Mutating a nanobody against a UPF0235 protein

The target is a UPF0235 protein from the Strongyloididae, or possibly one domain of it. The site is mainly a helix near its C-terminus, with the short tail that follows. All structures and binding changes here are a computer model's predictions, not experimental observations.

Target: MRRSFLLGMKKNIKNKPLKVKEAPTENQTGPIVKNPDGTIVIKIHATPGAKKNTILEIGDEEIRTQINSPPVDGKANDELISFFRDILDVKKSEIFIDKGLKSRNKLLVVNSPKYDVQTLKVKLYASLEK

Starting nanobody: QVQLQESGGGLVQAGGSLRLSCAASGNDLVIENAGWYRQAPGKEREFVAAIPPRDHKIYADSVKGRFTISRDNAKNTVYLQMNSLKPEDTAVYYCASETEKYWGQGTQVTVSS

A model of the two together, with the target as the first chain:
């Protein structure tokens, strides 16, 4: 399994200041993490062209997701957002893609008072196919 | 119909232990994605622990290391082992289905100092 994601952030995030020292917590590792502003980021690997929206796996570094949309950037992004909105039961204004609009590796941001990292995890794990 | 019945609550001294049980009857999909919540007087209900499919146990930070959730599929029962109890753990504890939004009636846990 790839454990380099945390180290890769140091390598892949050019000159982003991490100068405000934050104590590491379990909420700062894995595919679901909390931002300093209180929002929650979900790290998604999204595959379009599926016949059904499905969370395939909640892995150590990312959530593998299939999306029922053509492999066209705008359509896949809209469907991805709609899929997670339905799972989390949040408002359209409370969820958006922050990074990865043209990439399969997407950062989905949730800004809802309903969730912390743990309760969001419960919802996502509940949506896995048996 | 689905019914969730909690048991095992009571009065315990700080530092003590209790084991809560949540027996499910009717549709057993409830135990496949079950959790515990609690509500102290004057507070909103808060998450304690969950055991979704594939046994990926999830805990609130306040109970991690002290509480253990488990499932016995043969008995259609979910358990919450509560160790090193603190007065702050005093609450009514509810068993719940996370996907079906079914709730039990609750069981009182009181931790005296």
């Amino acid at each position: 399994m790839r454990r380099s994601f945390l180290l890769g952030m140091k390598k892949n995030i050019k000159n982003k200041p991490l100068k405000v020292k934050e104590a590491p917590t379990e909420n700062q590792t894995g595919p679901i993490v909390k931002n300093p502003d209180g929002t929650i980021v979900i790290k998604i690997h999204a595959t379009p062209g599926a016949k059904k929206n499905t969370i395939l796996e909640i892995g150590d570094e990312e959530i593998r997701t299939q999306i029922n949309s053509p492999p066209v950037d705008g359509k896949a992004n809209d469907e991805l957002i709609s899929f997670f909105r339905d799972i989390l039961d949040v408002k359209k204004s409370e969820i958006f893609i922050d990074k990865g609009l043209k990439s399969r590796n997407k950062l989905l941001v949730v800004n809802s008072p309903k969730y912390d990292v743990q309760t969001l995890k419960v919802k996502l794990y509940a949506s896995l196919e048996k | 119909q689905v019914q969730l019945q909690e048991s095992g609550g009571g009065l315990v001294q700080a530092g003590g232990s209790l084991r809560l049980s949540c027996a499910a009857s009717g549709n057993d999909l409830v135990i496949e994605n079950a959790g515990w919540y609690r509500q102290a007087p004057g507070k909103e209900r808060e998450f304690v622990a969950a055991i979704p499919p594939r046994d990926h146990k999830i805990y609130a930070d306040s109970v991690k290391g002290r509480f253990t959730i488990s499932r016995d599929n043969a008995k259609n029962t979910v358990y919450l082992q509560m160790n090193s109890l603190k007065p702050e753990d005093t609450a009514v504890y509810y068993c719940a289905s996370e996907t079906e939004k079914y709730w039990g009636q609750g069981t009182q846990v009181t931790v005296s100092s």

Numbering is sequential along each chain, with no antibody scheme. At the start, the nanobody's Phe47, Ala50 and Ile58 gather around target Val122, while its Pro52, His56 and Ile58 meet target Tyr125. Its Asn33 rests against target Ala126, and its Lys64 forms a salt bridge with target Glu26. Each mutant is made from the incumbent, the best nanobody so far, and compared with it.

1. Q: What do Asn33Ile in CDR1 and Ile58Phe and Tyr59Trp in CDR2 do? A: The mutant is expected to be a weaker binder, and the starting design stays. Ile58 lies against target Gln118, Lys121, Val122 and Tyr125, where a rigid ring may fit poorly. The model cannot place the mutant reliably, however, so any of the mutations could be responsible.

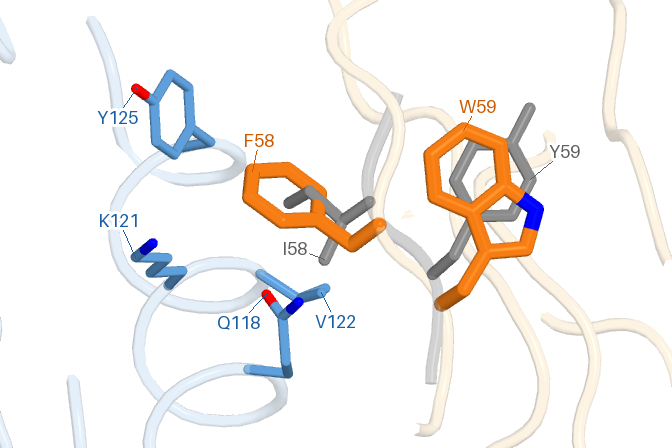
Ile58Phe and Tyr59Trp near target Gln118, Lys121, Val122 and Tyr125, with old side chains gray, new ones orange and target residues blue. In every panel, a dashed line is a polar contact in that particular model; some don't hold up in repeat predictions, and the text doesn't count them.

2. Q: How does Glu32Tyr in CDR1 fare with His56Ser? A: By the model, this mutant is far less likely to bind, and it is dropped. Its position on the target is uncertain. Glu32 has no lasting contact to lose, whereas His56 leans on target Tyr125, which a short serine may not reach.

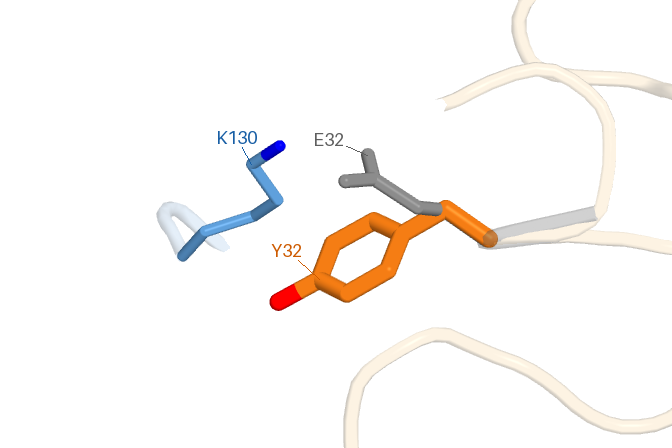
Glu32Tyr, overlaid on the earlier pose, near target Lys130.

3. Q: What if His56Ser is paired with Pro52Trp? A: A much weaker binder is expected, so the incumbent stands. Both original residues touch target Tyr125. Tryptophan could crowd that ring while serine withdraws from it, though no dependable pose confirms this.

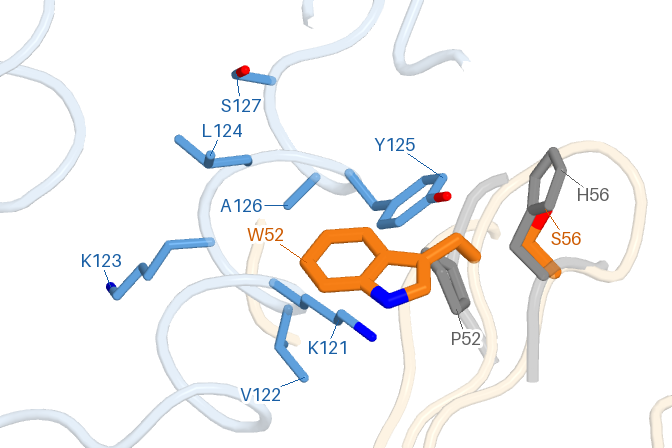
Pro52Trp and His56Ser, overlaid on the earlier pose, by target residues Lys121 through Ser127.

4. Q: What comes of His56Gly with Thr99Ile and Lys101Ser in CDR3? A: Binding is far less likely, by the model, and nothing is kept. Thr99 only grazes target Ala126 and Lys101 has no stable contact. Removing the side chain beside target Tyr125 is therefore the natural suspect, but the mutant's placement is unresolved.

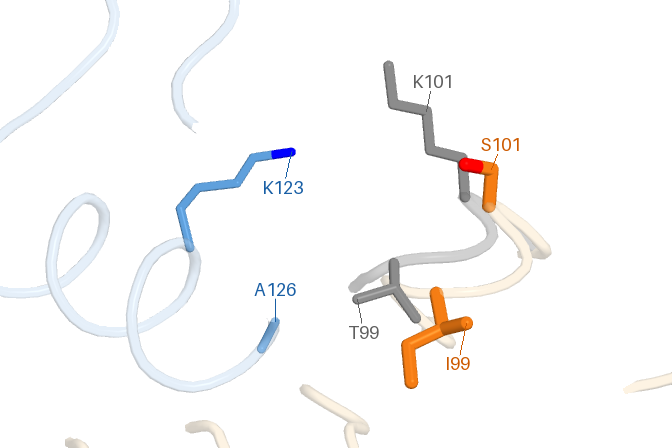
Thr99Ile and Lys101Ser, overlaid on the earlier pose, near target Lys123 and Ala126.

5. Q: How do Leu29Ile in CDR1, Arg54Ser in CDR2 and Tyr59Ile compare? A: The mutant is expected to bind more weakly and is set aside. Leu29 makes no steady contact, Arg54 just brushes target Glu129, and Tyr59 skims target Gln118. With the new pose uncertain, these marginal contacts do not explain the result.

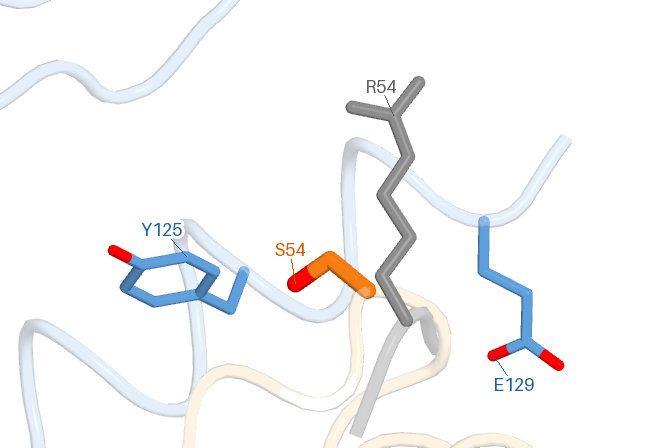
Arg54Ser near target Tyr125 and Glu129.

6. Q: What follows from Glu32Thr with Ala50Ser in CDR2? A: The model makes this mutant less likely to bind, leaving the incumbent in place. Ala50's methyl group sits against target Val122. A hydroxyl there might lose its water without finding a hydrogen-bond partner, although no trustworthy pose tests the idea.

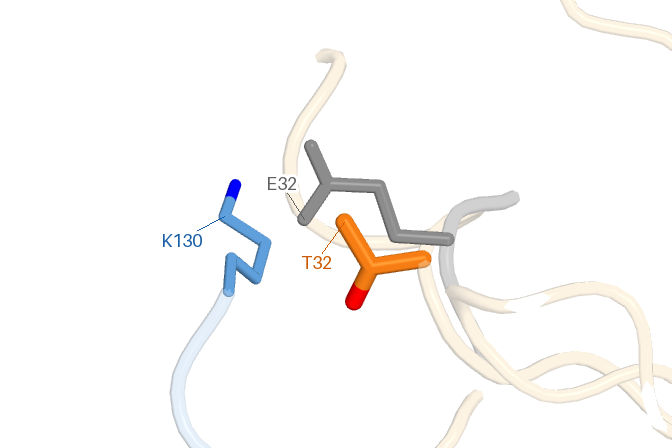
Glu32Thr, overlaid on the earlier pose, near target Lys130.

7. Q: What about Asn33Ile, His56Lys and Thr99Leu? A: A weaker binder is expected, and the mutant is discarded. The original residues at 33 and 99 border target Ala126, and His56 meets target Tyr125. The new contacts cannot be read with confidence. Ile33 also appears in mutant 1, which hints that it fits badly without isolating it.

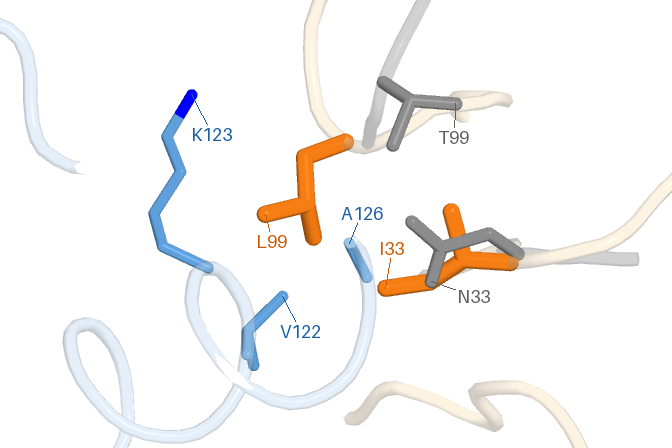
Thr99Leu and Asn33Ile, overlaid on the earlier pose, near target Val122, Lys123 and Ala126.

8. Q: How does His56Leu do alongside Thr99Phe? A: This mutant is much less likely to bind, by the model, and is not kept. Leucine offers target Tyr125 no polar group, and phenylalanine may be too bulky beside target Ala126. Without a settled pose, either explanation remains possible.

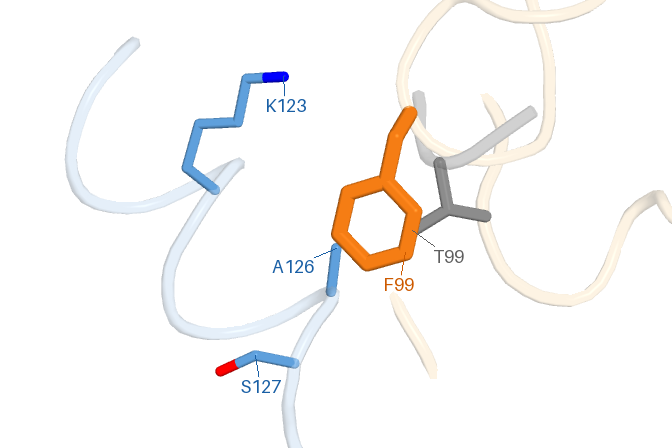
Thr99Phe, overlaid on the earlier pose, near target Lys123, Ala126 and Ser127.

9. Q: What is the effect of Pro52Asp with Tyr59Asn? A: The expectation is a far weaker binder, so the starting design remains. The model finds no convincing placement. Tyr59 hardly reaches the target, but Pro52 gives target Tyr125 a nonpolar surface, and burying a carboxylate there is probably costly.

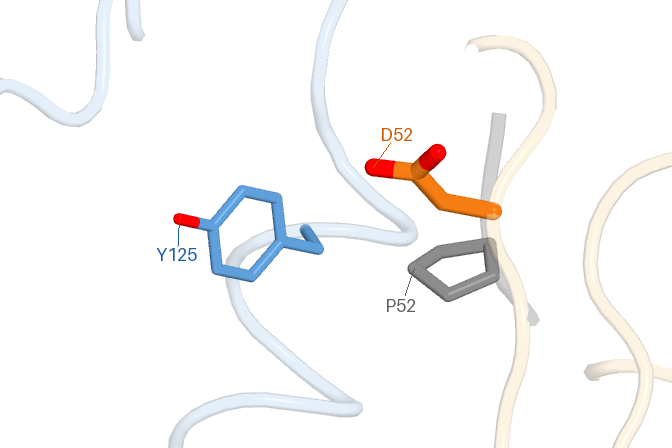
Pro52Asp, overlaid on the earlier pose, beside target Tyr125.

10. Q: What happens with Glu32Arg, Asn33Val and Thr99Leu? A: The mutant is expected to be a stronger binder and becomes the incumbent. The pose shifts, and Arg32 hydrogen-bonds to the backbone of target Ala126, where glutamate had no steady partner. Val33 keeps the Ala126 contact, while Leu99 lies against both Ala126 and target Lys123. Nonpolar side chains plausibly suit alanine and lysine's hydrocarbon stem, but the mutations share the credit.

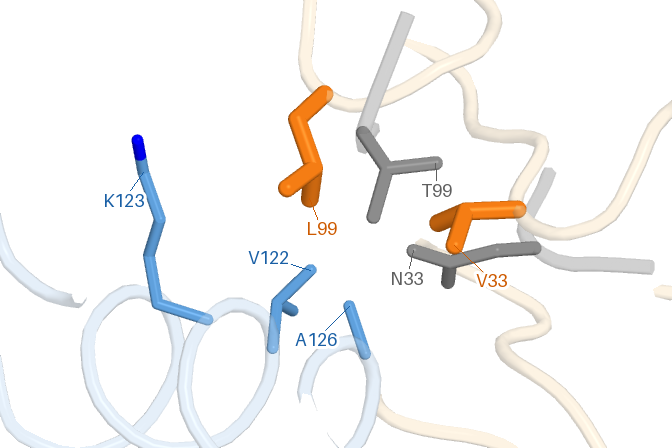
Thr99Leu and Asn33Val near target Val122, Lys123 and Ala126.

11. Q: Where do Arg54Tyr and Leu99Tyr lead? A: By the model, binding becomes far less likely, and mutant 10 stays. Tyr54 keeps arginine's hydrogen bond to the backbone of target Glu129 and adds a backbone bond and close contact with target Lys130. Tyr99 still meets target Lys123 and Ala126. The contacts do not account for the decline.

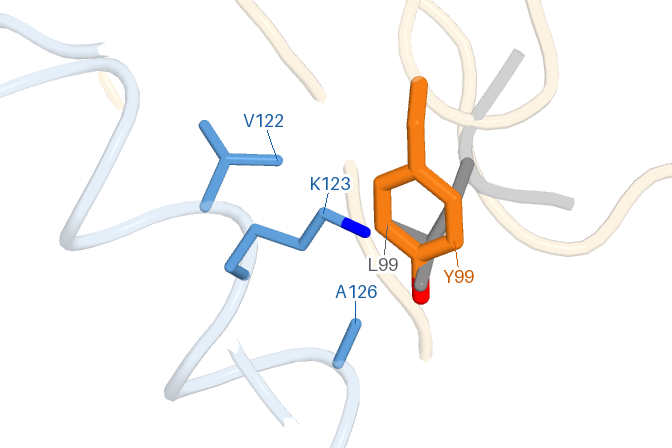
Leu99Tyr near target Val122, Lys123 and Ala126.

12. Q: How does Arg32Ile fare with Tyr59Asn? A: A much weaker binder is expected, and the incumbent holds. The pose is unclear, but isoleucine's side chain cannot replace arginine's hydrogen bond to the backbone of target Ala126. That seems a likelier cause than the change at peripheral position 59.

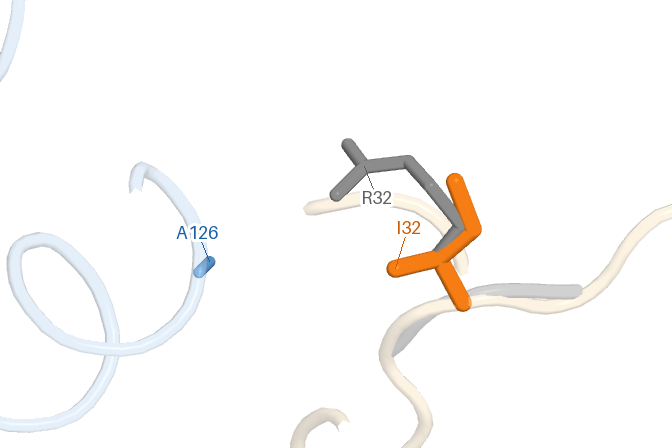
Arg32Ile, overlaid on the earlier pose, near target Ala126.

13. Q: And Pro52Val with Tyr59Asn? A: This mutant is more likely to bind, by the model, and takes over as incumbent. Val52 preserves the contact with target Tyr125, Asn59 only brushes target Gln118 as tyrosine did, and Leu99 loses touch with target Lys123. The gain is not evident from these contacts, though valine may fit the ring better. Asn59's presence here suggests that its partners caused the declines in mutants 9 and 12.

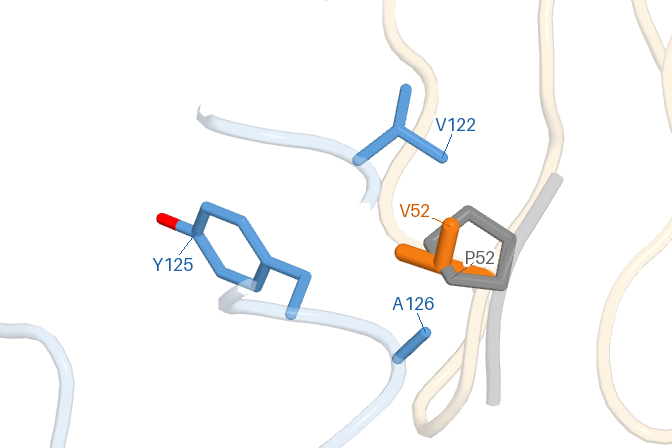
Pro52Val near target Val122, Tyr125 and Ala126.

14. Q: What do Pro53Gly and His56Lys, both in CDR2, produce? A: A stronger binder is expected, and this is the new incumbent. Lys56 lies along target Tyr125 and adds a hydrogen bond to it. Gly53 gives up proline's contact with target Ala126 and just grazes target Glu129. Arg32 now rests against target Glu129 and Lys130, moving a backbone hydrogen bond from target Leu128 to Lys130. Glycine may allow that rearrangement. Lys56 also appears in mutant 7, so its value may depend on its neighbours.

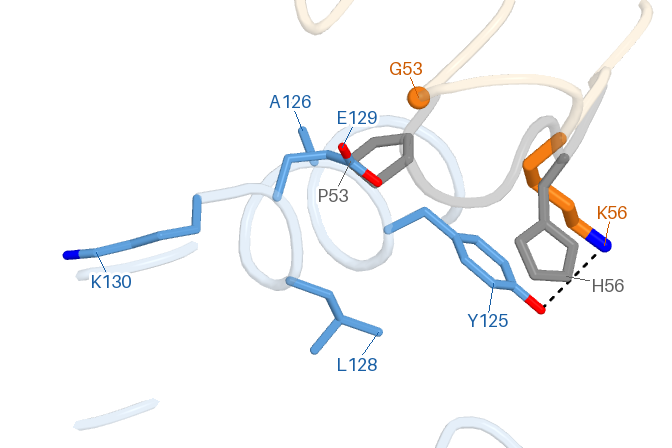
Pro53Gly and His56Lys near target Tyr125, Ala126, Leu128, Glu129 and Lys130.

15. Q: What results from Ile58Leu, Asn59Tyr and Leu99Tyr? A: The mutant is far less likely to bind, by the model, and is dropped. It has no reliable pose. Ile58 in the incumbent covers target Gln118, Lys121 and Val122, and Leu99 again touches target Lys123 and Ala126, so both patches may be disturbed. Aromatic residues at 99 also accompany the large declines in mutants 8 and 11.

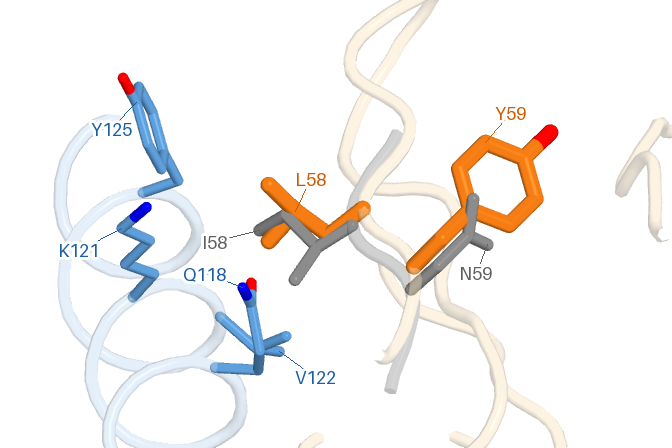
Ile58Leu and Asn59Tyr near target Gln118, Lys121, Val122 and Tyr125.

16. Q: How do Val52Leu and Ile58Thr fare? A: They are expected to give a far weaker binder, so mutant 14 remains. Val52 sits against target Tyr125 and Glu129, where leucine may be too long. Threonine would offer target Val122 less nonpolar surface than Ile58 does. Both are inferences, since the mutant's placement is uncertain.

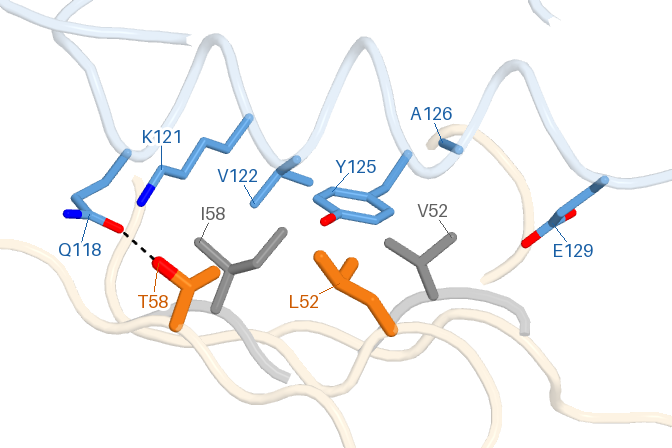
Val52Leu and Ile58Thr near target Gln118, Lys121, Val122, Tyr125, Ala126 and Glu129.

17. Q: What if Val33Asn and Gly53Pro restore two starting residues? A: Binding is less likely, by the model, and the incumbent is unchanged. Asn33 scarcely reaches target Ala126, which valine contacts well. Pro53 returns to Ala126, while Arg32 loses its contacts with target Glu129 and Lys130, including the backbone hydrogen bond. This mirrors mutant 14 and supports the inference that glycine lets Arg32 reach the tail.

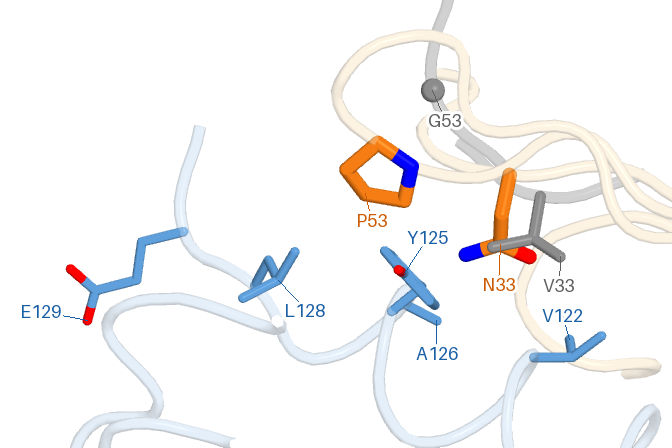
Gly53Pro and Val33Asn near target Val122, Tyr125, Ala126, Leu128 and Glu129.

18. Q: What is the outcome of Ile58Leu with Asn59Lys? A: The mutant is expected to be a much weaker binder and is not kept. The pose shifts, with Leu58 retaining target Lys121 and Val122 but losing Gln118, and Val52 parting from target Glu129. Lys59, like asparagine, only skims Gln118. Isoleucine's branching may matter, since every mutant that replaces it fares worse, though none changes it alone.

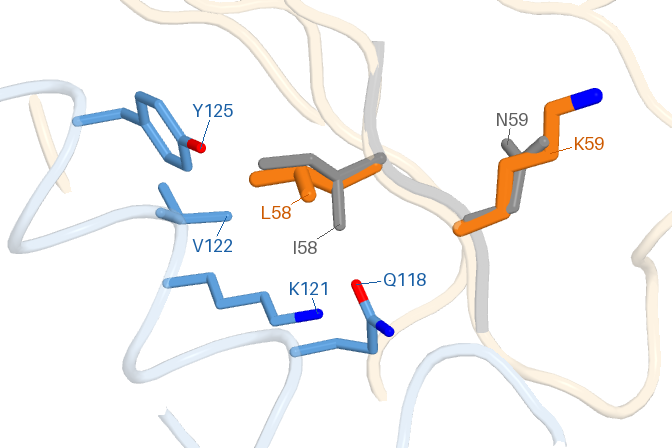
Ile58Leu and Asn59Lys, with the old binder overlaid on the new pose, near target Gln118, Lys121, Val122 and Tyr125.

The best design overall is mutant 14, which carries Glu32Arg, Asn33Val, Pro52Val, Pro53Gly, His56Lys, Tyr59Asn and Thr99Leu. It is expected to be a far stronger binder than the start, and its interface is modelled with confidence.

Final nanobody: QVQLQESGGGLVQAGGSLRLSCAASGNDLVIRVAGWYRQAPGKEREFVAAIVGRDKKINADSVKGRFTISRDNAKNTVYLQMNSLKPEDTAVYYCASELEKYWGQGTQVTVSS

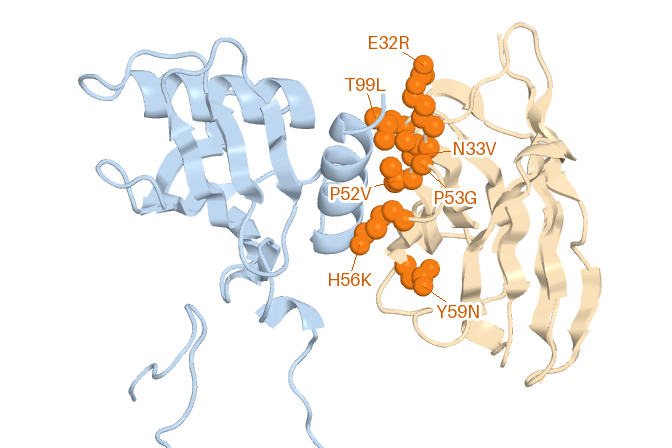
The final complex, with the target pale blue, the nanobody pale orange and side chains that differ from the start as orange spheres.

The predictions favor a closely fitted nonpolar surface along the target helix. The nanobody's Phe47, Ala50 and Ile58 surround target Val122, its Val52 meets target Tyr125, and its Val33 and Leu99 cover target Ala126. Long, positively charged side chains serve the edges: Lys56 bonds to target Tyr125, Lys64 pairs with target Glu26, and Arg32 reaches the backbone of target Lys130, apparently helped by Gly53. The nanobody's Asp61 hydrogen-bonds to target Gln118 but sits near the like charge of Glu26, and is untested.

Because mutations always come in groups, the cautions are tentative. The predictions disfavor replacing Ile58, large or charged residues at 52, short or purely nonpolar ones at 56, aromatic rings at 99, isoleucine at 33, serine at 50 and the loss of Arg32.